The target is PsbQ-like protein 3, chloroplastic, from Arabidopsis thaliana.

Target (its residues carry no prefix): SSSANAADFFNFGAPPPEPERTVELAQEGLRKNAENIKRIKEIMIEKKLWKEGGKELRRSASNMKQDFYLIIQAKPPKDRPLFRSLYSSLFNSITKMDYAARDGDETKVLEYYINIVAILDDIFPRI

Starting antibody Fv (H: heavy, L: light, each numbered sequentially): VH: QVQLQQSGPRLVRPSQTLSLTCAISGDSITKDLAPWSWIRQSPSRGLEWLGRTIYFYIFFNYYAVSVKSRITVNPDTSRNQFTLQLNSVTPEDTALYYCARGSLGGPPSSSFDYWGQGTLVTVSS VL: QSALTQPASVSGSPGQSITISCTGTSSDVGGFISVSWYQQHPDKAPKVLLYDVSKRPSGVSSRFSGSKSGNTASLTISGLQAEDQADYHCSSRPVPPYPVFGGGTKLTVL

Structure prediction before any mutation:
């Protein structure tokens, strides 16, 4: 055929089923990465590894965003605004913790971690 | 079982400092992420959260905007207690004062699961 | 300052059901915000009745139930009894974690 059309180029046919990340795996991933943040905070405070801790924090946050987005999409549409608000609150606090770590500001890292724990306590009973 | 025992003067003159103490038994002021709060109650305002202290490596103090210029909450680890100091009181600070243990993410029973017995403080000439 | 709004008083007869409302905003009652309810008898400290909108601590009667719709949380007491005569307070824990309270509701059992 001449110049490809968009459908041919992107292969929109029904592909064979792929293993997909289930809601249950996303929930487990979210819990695992919440524990990772606790460990990262301990390493930052105890070993003063701010740069390395910040990198691991951003990696855990990225994985948590993916899992939490998947959990939200599995909720009935009427419940999604609740979970989007929790998503926003959580990742705003993680971002503030990351910025505090870039400054080596131990007190603020601890303070934002306290906020993160409070938000996760609202999230986990609901998912 | 956790118990909170309050003490302190019940009459304070205007412009002076209100000072109350909350002694903790059955738990520790240094329990990680456990908020220890002061709350007051008056007919005009109902229950009003004033502030709290939380231990997590160090003590973090949080205060209500309405009183933050006048309030201090002081933890005392050696006596397992925490105090409320409210400066420059006026008759509008007359209230029944409570200490309470909150839950940041603690027991499922409540945000404030243990309360002191209450101390009625009157601010009067 | 976002005080939560409760009716000043409600009344009911024994055996009836009553509902106490607690109204705030999307930032203190709405959405994901946890709401708690406290019962306070005269000269006593408040005691938790409900947490996380509708959950009962151990030892609290199933006559007490809670719900939330939009920016309003509700406490319902069914099968009203004389001992239910008390003040009732709602509380929320917005993010950041500063608790706020409603103005309180005096329940009279006629």
């Amino acid at each position: 055929s001449s110049s490809a059309n968009a459908a041919d180029f992107f292969n929109f046919g029904a592909p064979p089923p792929e293993p997909e990340r289930t809601v249950e795996l996303a929930q487990e991933g979210l819990r695992k990465n919440a524990e990772n943040i606790k460990r990262i905070k301990e390493i930052m405070i105890e070993k003063k590894l701010w740069k390395e801790g910040g990198k691991e924090l951003r990696r855990s946050a990225s994985n948590m965003k993916q899992d939490f987005y998947l959990i939200i999409q599995a909720k009935p549409p009427k419940d999604r605004p609740l979970f989007r608000s929790l998503y926003s609150s959580l990742f705003n606090s993680i971002t503030k913790m990351d910025y505090a770590a870039r400054d080596g500001d131990e007190t603020k890292v601890l303070e934002y971690y306290i906020n993160i724990v409070a938000i996760l306590d609202d999230i986990f009973p609901r998912i | 079982q956790v118990q909170l025992q309050q003490s302190g003067p019940r009459l304070v003159r205007p412009s002076q400092t209100l000072s109350l103490t909350c002694a903790i038994s059955g738990d520790s002021i240094t329990k990680d992420l456990a908020p220890w709060s002061w709350i007051r109650q008056s007919p005009s305002r109902g229950l009003e959260w004033l502030g709290r202290t939380i231990y997590f490596y160090i003590f973090f103090n949080y205060y209500a905007v309405s009183v933050k210029s006048r309030i201090t909450v002081n933890p005392d680890t050696s006596r397992n207690q925490f105090t409320l100091q409210l400066n420059s009181v006026t008759p509008e600070d007359t209230a029944l004062y409570y200490c309470a243990r909150g839950s940041l993410g603690g027991p499922p029973s409540s945000s404030f699961d243990y309360w002191g017995q209450g101390t009625l403080v009157t601010v009067s000439s | 300052q976002s005080a939560l709004t409760q009716p000043a008083s409600v009344s009911g007869s024994p055996g009836q059901s009553i509902t106490i409302s607690c109204t705030g905003t999307s930032s203190d009652v709405g959405g994901f915000i946890s709401v708690s309810w406290y019962q306070q008898h005269p000269d006593k400290a408040p005691k938790v009745l409900l947490y996380d909108v509708s959950k009962r601590p151990s030892g609290v009667s199933s006559r007490f139930s809670g719900s939330k719709s939009g920016n309003t949380a509700s406490l319902t007491i069914s099968g009203l009894q004389a001992e239910d005569q008390a003040d009732y307070h709602c509380s929320s824990r917005p993010v950041p974690p500063y608790p706020v309270f409603g103005g309180g509701t005096k329940l009279t059992v006629l």

Every structure and binding outcome here is a prediction from a modeled interface, not a measurement.

The first mutant combines H:Y57M, H:I58N, L:F32N and L:S34Y. H:Tyr57 rests on target Ile45 and Leu110, while L:Phe32 covers Leu82, Ser85 and Leu86 and hydrogen-bonds through its backbone to Arg126. H:Ile58 grazes Thr107, and L:Ser34 grazes Asp122 and Arg126. The result is a large predicted loss. No reliable pose emerges, perhaps because two aromatic contacts go at once.

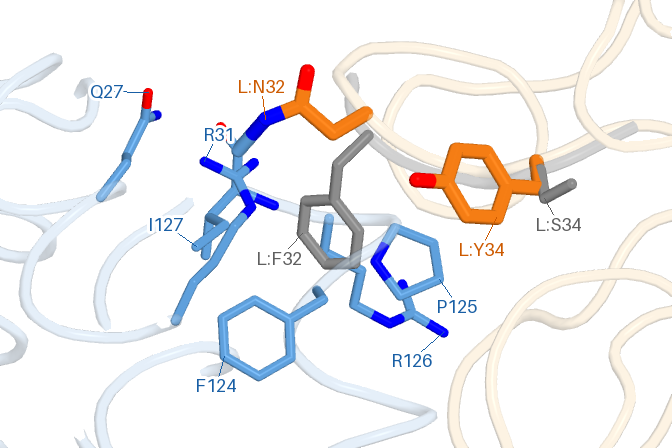
L:F32N and L:S34Y near Phe124, Pro125 and Arg126, with old side chains gray (overlaid on the new pose), new ones orange and target residues blue. The close-ups each come from a single predicted structure, whose polar contacts are dashed; the text goes by what most predictions agree on, which may be fewer bonds.

H:Y57S alone takes the ring off Ile45 and Leu110. This is probably a predicted loss. Serine keeps Leu110 but seems too short to reach Ile45.

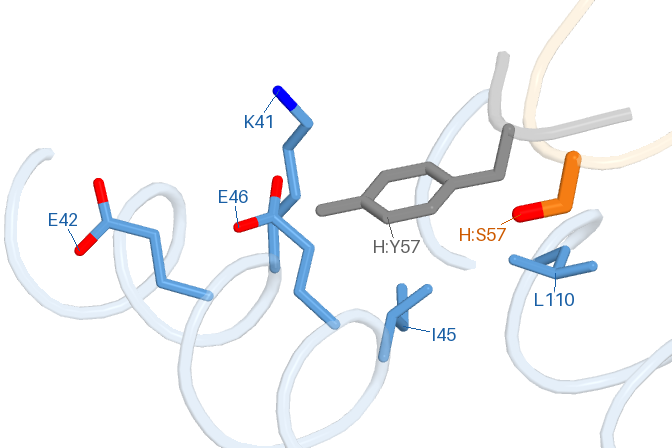
H:Y57S beside Ile45, Glu46 and Leu110.

Next come H:F56E, L:S34N, L:V95L and L:P97Q. H:Phe56 lies against Lys41, Leu110, Tyr113 and Ile114, and L:Val95 against Ile119; L:Ser34 is marginal and L:Pro97 has no steady partner. The calculation strongly disfavors the set. The antibody cannot be placed with confidence, and a charge on that largely hydrophobic patch is one suspect.

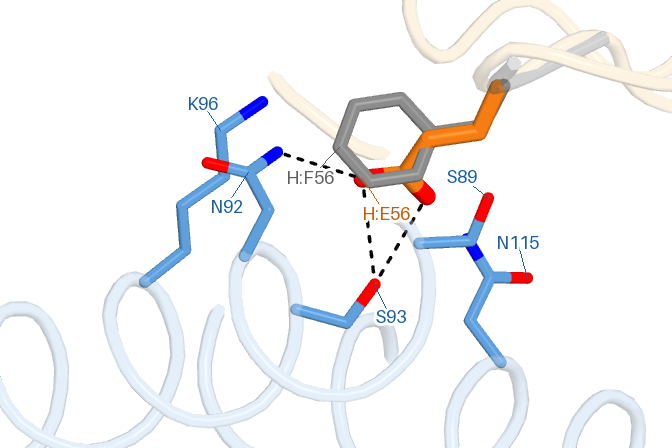
H:F56E, with the old binder overlaid on the new pose, near Ser89, Asn92 and Lys96.

H:Y57S returns with H:I58L, H:F59W and L:F32L, changing the rings on Ile45 and Leu82, the light touch on Thr107, and the unengaged H:Phe59. The combination is predicted to be tolerated, without displacing the starting design as the incumbent. In a shifted pose, L:Leu32 leaves the target, H:Leu58 meets Thr107 and Leu110, and H:Phe56 picks up Ile45, possibly covering for the missing tyrosine.

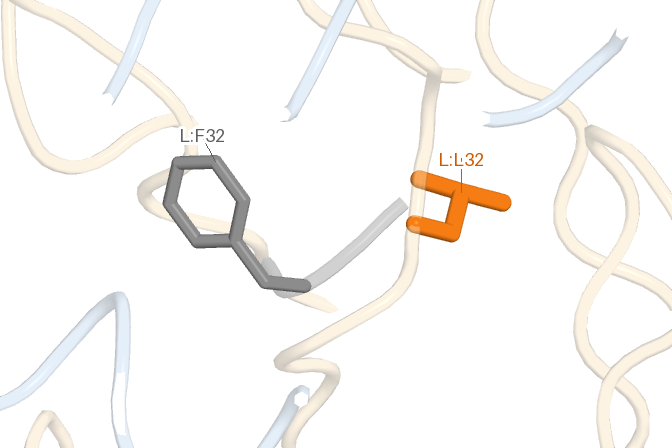
L:F32L, with the old binder overlaid on the new pose and no target residue near enough to draw.

H:F56E by itself replaces the ring that sits against Lys41, Leu110, Tyr113 and Ile114. It is predicted to be severely damaging. This swap alone leaves the pose unresolved, probably because nearby Lys41 cannot repay the cost of stripping water from a carboxylate among nonpolar side chains.

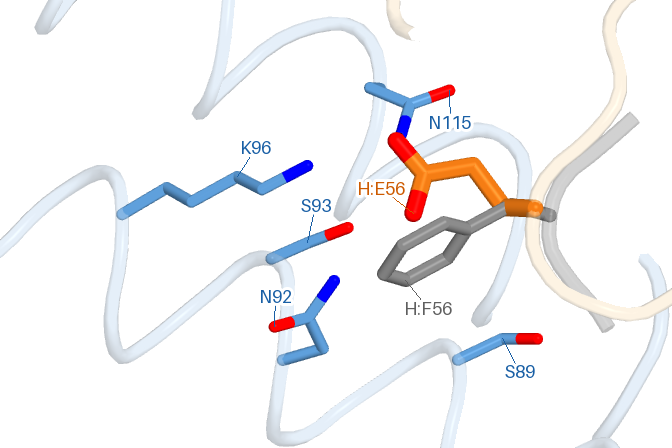
H:F56E near Ser93, Lys96 and Asn115, with the old binder superposed on the new pose.

H:F59W and L:V95S change an unengaged ring and the valine on Ile119. The calculation is indifferent. Neither new residue holds the target, but fresh hydrogen bonds, H:Gly106 to Asp121 and H:Ser109 to Asp122, may offset the lost packing.

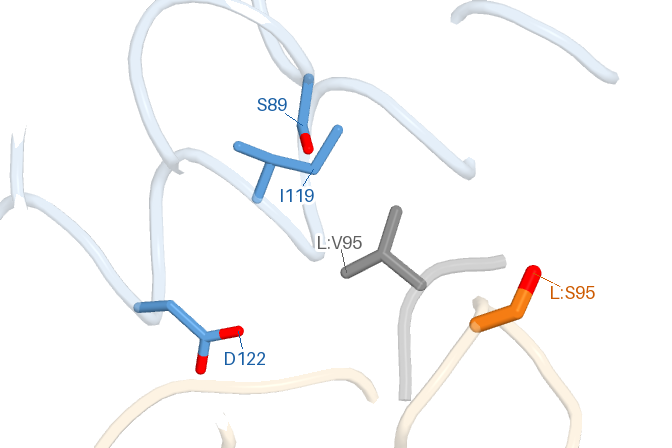
L:V95S beside Ser89, Ile119 and Asp122.

L:D52Y and L:P97S replace an aspartate salt-bridged to Arg126 and a proline with no steady contact. The pair is predicted to be advantageous and becomes the incumbent. L:Tyr52 lies on Pro125, while L:Ser97 stays clear of the target. Elsewhere H:Ile54 gains Ile114, and L:Ile33 takes over Leu82 from L:Phe32. Either the new ring or a freer loop could be responsible.

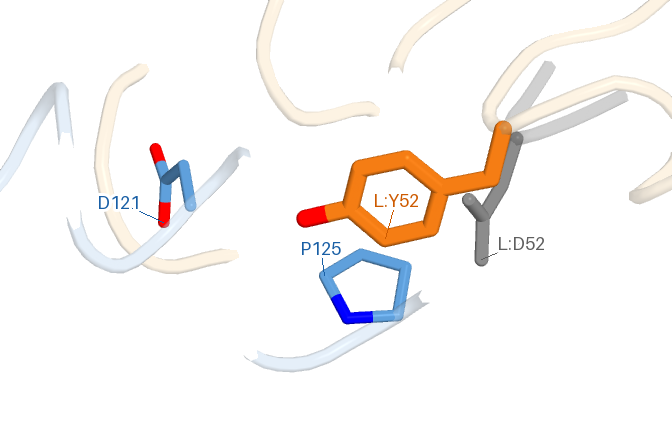
L:D52Y near Asp121 and Pro125, with the old binder overlaid on the new pose.

L:Y52D then reverts the tyrosine on Pro125, keeping L:Ser97. The swap is predicted to be neutral, and the incumbent keeps its tyrosine. Aspartate also reaches Pro125, so the ring looks dispensable here, which points to L:P97S for the earlier gain.

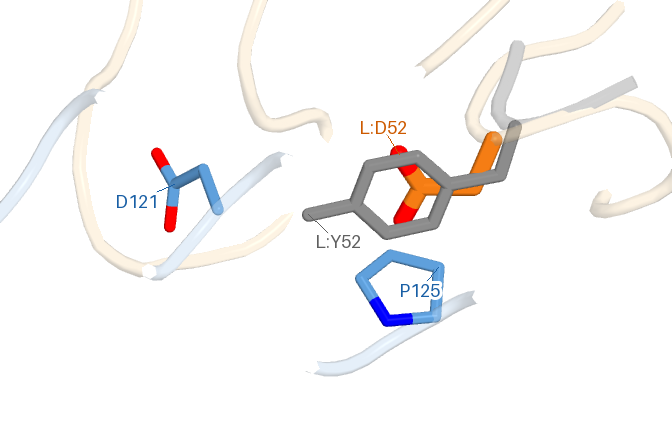
L:Y52D beside Asp121 and Pro125.

H:F56A and H:Y57G arrive with H:S111A and L:Y52D. The two heavy-chain rings cover the patch around Leu110, with H:Tyr57 now also hydrogen-bonded to Lys41 and Glu46; H:Ser111 is unengaged and L:Tyr52 touches Pro125. A large predicted loss follows. There is no dependable pose, plausibly because both rings vanish while glycine loosens the loop.

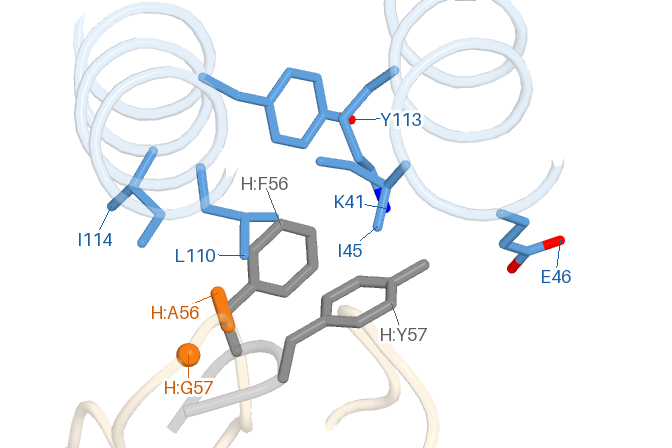
H:F56A and H:Y57G among Lys41, Ile45, Leu110 and Ile114.

A smaller mutant, H:F56A with L:Y52D, removes the rings on the Leu110 patch and on Pro125. It is disfavored by the calculation. H:Ala56 retains only Ile114, and a restored salt bridge from L:Asp52 to Arg126 apparently does not compensate. L:Ile33 also loses Leu82 and Asp122.

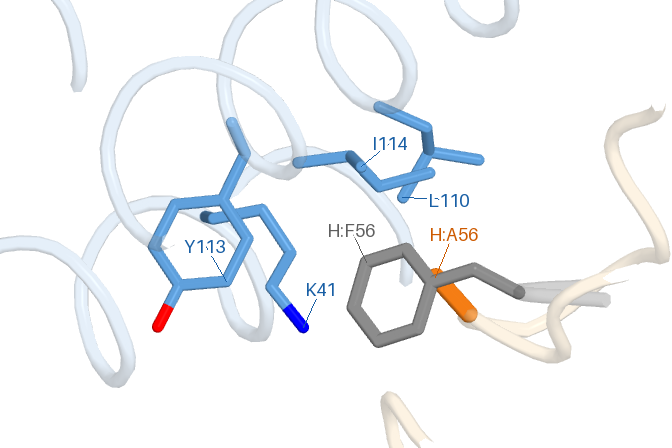
H:F56A facing Lys41, Leu110, Tyr113 and Ile114.

Another mutant carries H:Y57G, H:F60V, L:Y52D and L:V95S. H:Phe60 spans Thr107, Leu110, Glu111 and Ile114, the tyrosines sit on Ile45 and Pro125, and L:Val95 now touches Leu86, Ile119 and Asp122. The set is predicted to be highly damaging. No trustworthy pose remains. The heavy-chain swaps are the likelier cause, since each light-chain swap has been tolerated in another setting.

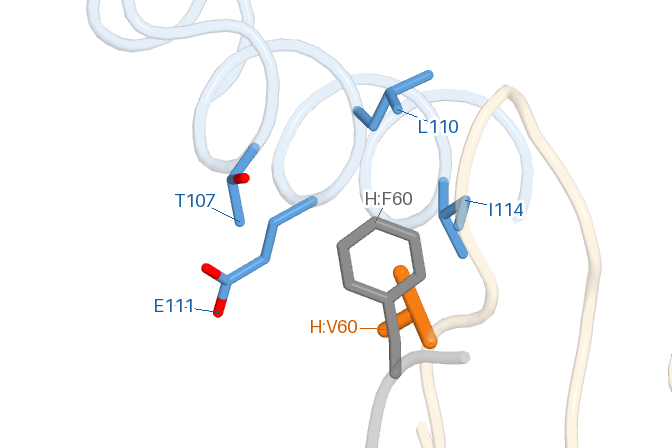
H:F60V beside Thr107, Leu110, Glu111 and Ile114.

H:F56A now comes alone, trimming the ring on Lys41, Leu110, Tyr113 and Ile114. It is a predicted gain and gives the new incumbent. Alanine touches only Ile114, but H:Leu33 and H:Leu104 reach Val117, so less bulk may let neighboring loops settle. The same swap was disfavored alongside L:Y52D, implying that L:Tyr52 does matter in this background.

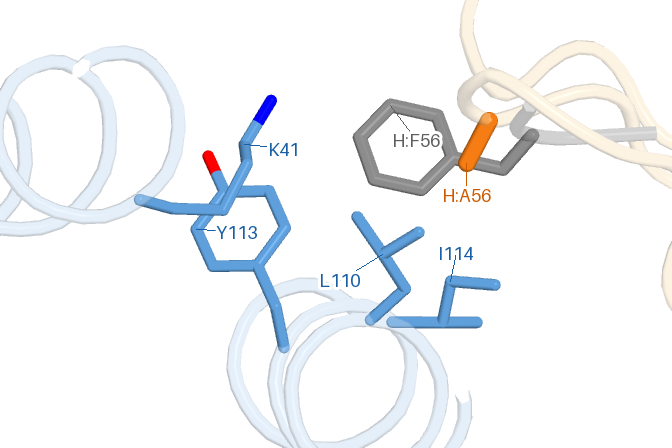
H:F56A with Lys41, Leu110, Tyr113 and Ile114.

L:I33A shortens a side chain that, in this incumbent, only brushes Asp122 and Arg126. The calculation disfavors it. The alanine backbone hydrogen-bonds to Arg126 and L:Phe32 gains packing, yet H:Leu33 loses Val117. The isoleucine may help position the loops.

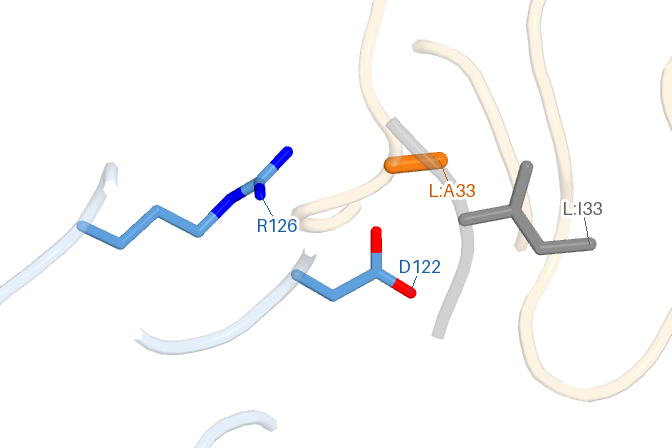
L:I33A near Asp122 and Arg126.

H:Y57L, H:L104G, H:P108G and L:G31L follow. H:Tyr57 holds Ile45, Glu46 and Leu110, H:Leu104 covers Val117 and Ala118, H:Pro108 is unengaged, and L:Gly31 skims Leu82. Together they give a predicted loss. H:Leu57 keeps the nonpolar partners but not Glu46, H:Gly108 makes only glancing contact, and H:Gly104 and L:Leu31 make no steady contact. The pose shifts and H:Gly105 loses its backbone bond to Asp121, so several causes are plausible.

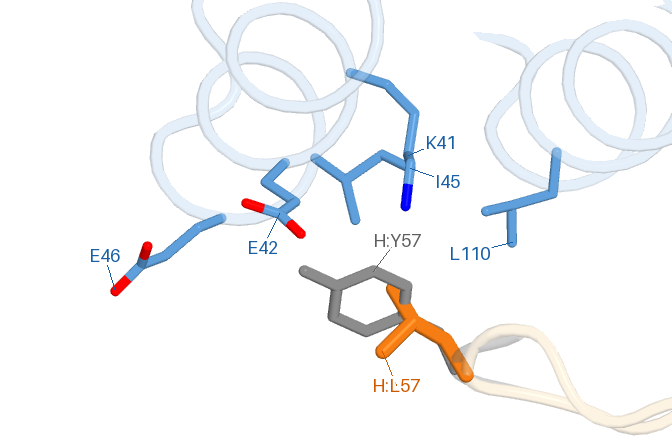
H:Y57L beside Ile45, Glu46 and Leu110.

On its own, L:G31L enlarges the glycine at the edge of Leu82. It is predicted to be damaging. Leucine does engage Leu82, but H:Ile54 loses Ile114 and L:Lys68 approaches the like-charged Arg126, suggesting a local contact bought at the expense of overall fit.

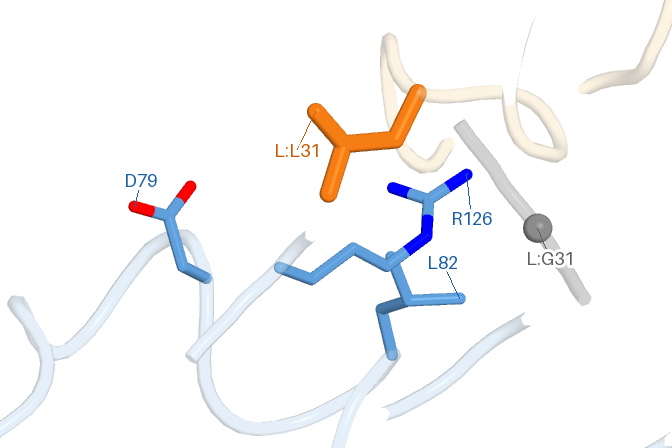
L:G31L near Asp79, Leu82 and Arg126, with the old binder overlaid on the new pose.

The next mutant combines H:A56L, H:I58L, L:Y52D and L:S97Q. Beforehand, H:Ala56 touches Ile114, H:Ile58 grazes Thr107, L:Tyr52 rests on Pro125, and L:Ser97 has no partner. The calculation slightly favors it, and all four swaps pass into the incumbent. H:Leu56 spans Leu110, Tyr113 and Ile114, while L:Gln97 hydrogen-bonds to Asn115 and lies against Ala118. H:Leu58 stays peripheral and L:Asp52 keeps Pro125. The added reach at H:56 and L:97 is a likely explanation, though neither swap is isolated.

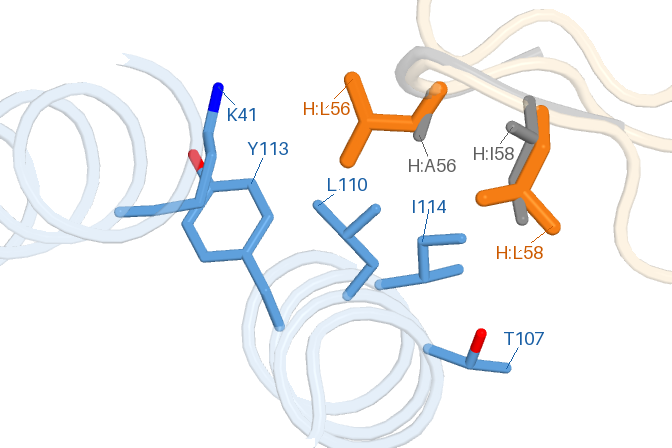
H:A56L and H:I58L near Thr107, Leu110, Tyr113 and Ile114.

H:G105V, H:S109K, L:P96I and L:Q97I alter both CDR3 loops. The H:Gly105 backbone bonds to Asp121, which H:Ser109 brushes; L:Pro96 sits on Ile119, and L:Gln97 on Asn115 and Ala118. The predicted loss is large. H:Lys109 forms salt bridges with Asp121 and Asp122 but lies close to Arg126. The pose moves, the hydrogen bonds from H:105 and L:97 disappear, and H:Leu56 and H:Tyr57 leave Leu110, which probably outweighs the new charge pairs.

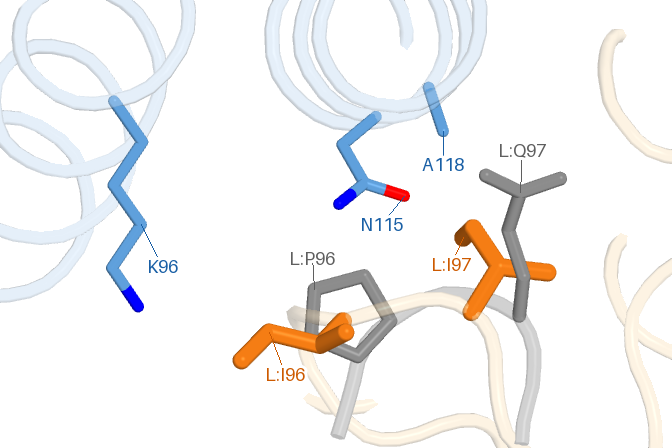
L:Q97I and L:P96I near Lys96, Asn115 and Ala118, with the old binder overlaid on the new pose.

H:L56V and L:G31L change the leucine on Leu110, Tyr113 and Ile114 and a glycine now clear of the target. The pair is predicted to be tolerated, and the incumbent stands. H:Val56 keeps just Ile114, while L:Leu31 gains Leu82 and Leu86, perhaps an even trade.

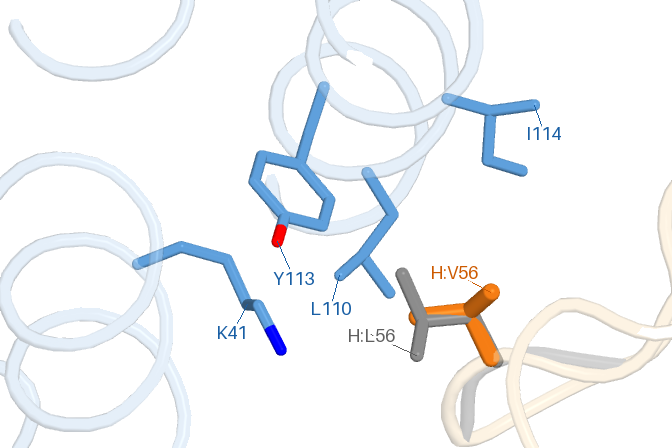
H:L56V facing Leu110, Tyr113 and Ile114.

H:Y57S is tried in this background, where the tyrosine lies across Ile45, Glu46 and Leu110 and hydrogen-bonds to Glu46. It is strongly disfavored by the calculation. Serine retains only Leu110, presumably lacking both the surface to cover Ile45 and the length to bring its hydroxyl to Glu46.

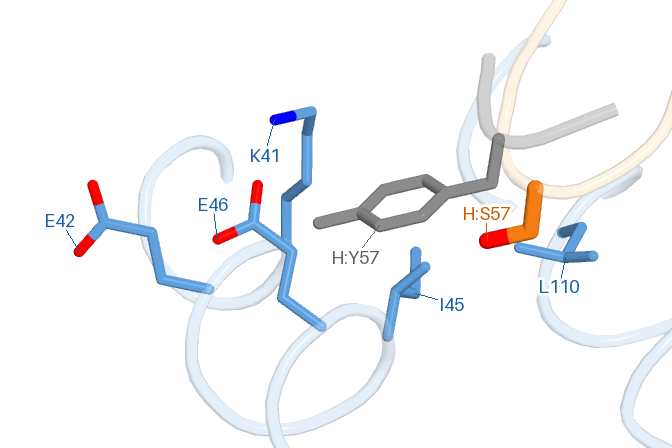
H:Y57S among Lys41, Ile45, Glu46 and Leu110.

The best design is therefore the incumbent formed by H:A56L, H:I58L, L:Y52D and L:S97Q. It is a large predicted gain over the start, from which it differs only by H:F56L, H:I58L and L:P97Q.

Final design: VH: QVQLQQSGPRLVRPSQTLSLTCAISGDSITKDLAPWSWIRQSPSRGLEWLGRTIYLYLFFNYYAVSVKSRITVNPDTSRNQFTLQLNSVTPEDTALYYCARGSLGGPPSSSFDYWGQGTLVTVSS VL: QSALTQPASVSGSPGQSITISCTGTSSDVGGFISVSWYQQHPDKAPKVLLYDVSKRPSGVSSRFSGSKSGNTASLTISGLQAEDQADYHCSSRPVPQYPVFGGGTKLTVL

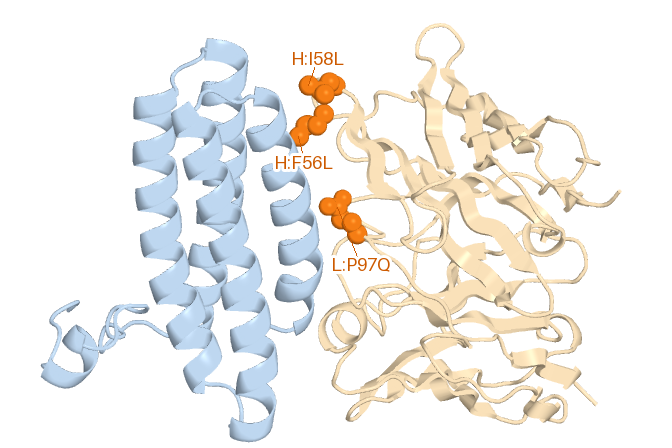
The final complex, with the target pale blue, the binder pale orange and side chains that differ from the start as orange spheres.

The predictions favor a binder that covers the hydrophobic patch of Ile45, Leu110, Tyr113 and Ile114 with CDR-H2. Tyrosine suits H:57, offering both packing and a hydrogen bond to Glu46. H:56 wants a nonpolar side chain but need not be aromatic: leucine serves, as does alanine when paired with L:Tyr52. H:Ile54 and H:Phe60 complete the patch, though neither is tested alone.

Further along the target, the favored design places glutamine at L:97 against Asn115, H:Leu104 on Ala118, the H:Gly105 backbone on Asp121 and L:Arg93 opposite Asp122. Isoleucine is preferred to alanine at L:33, and L:52 can meet Pro125 with aspartate or tyrosine, depending on the rest of the binder. The predictions argue against glutamate at H:56, shortening H:57 without compensation, stripping several contact rings together, and adding bulk or charge that wins a local contact while unseating the hydrophobic patch.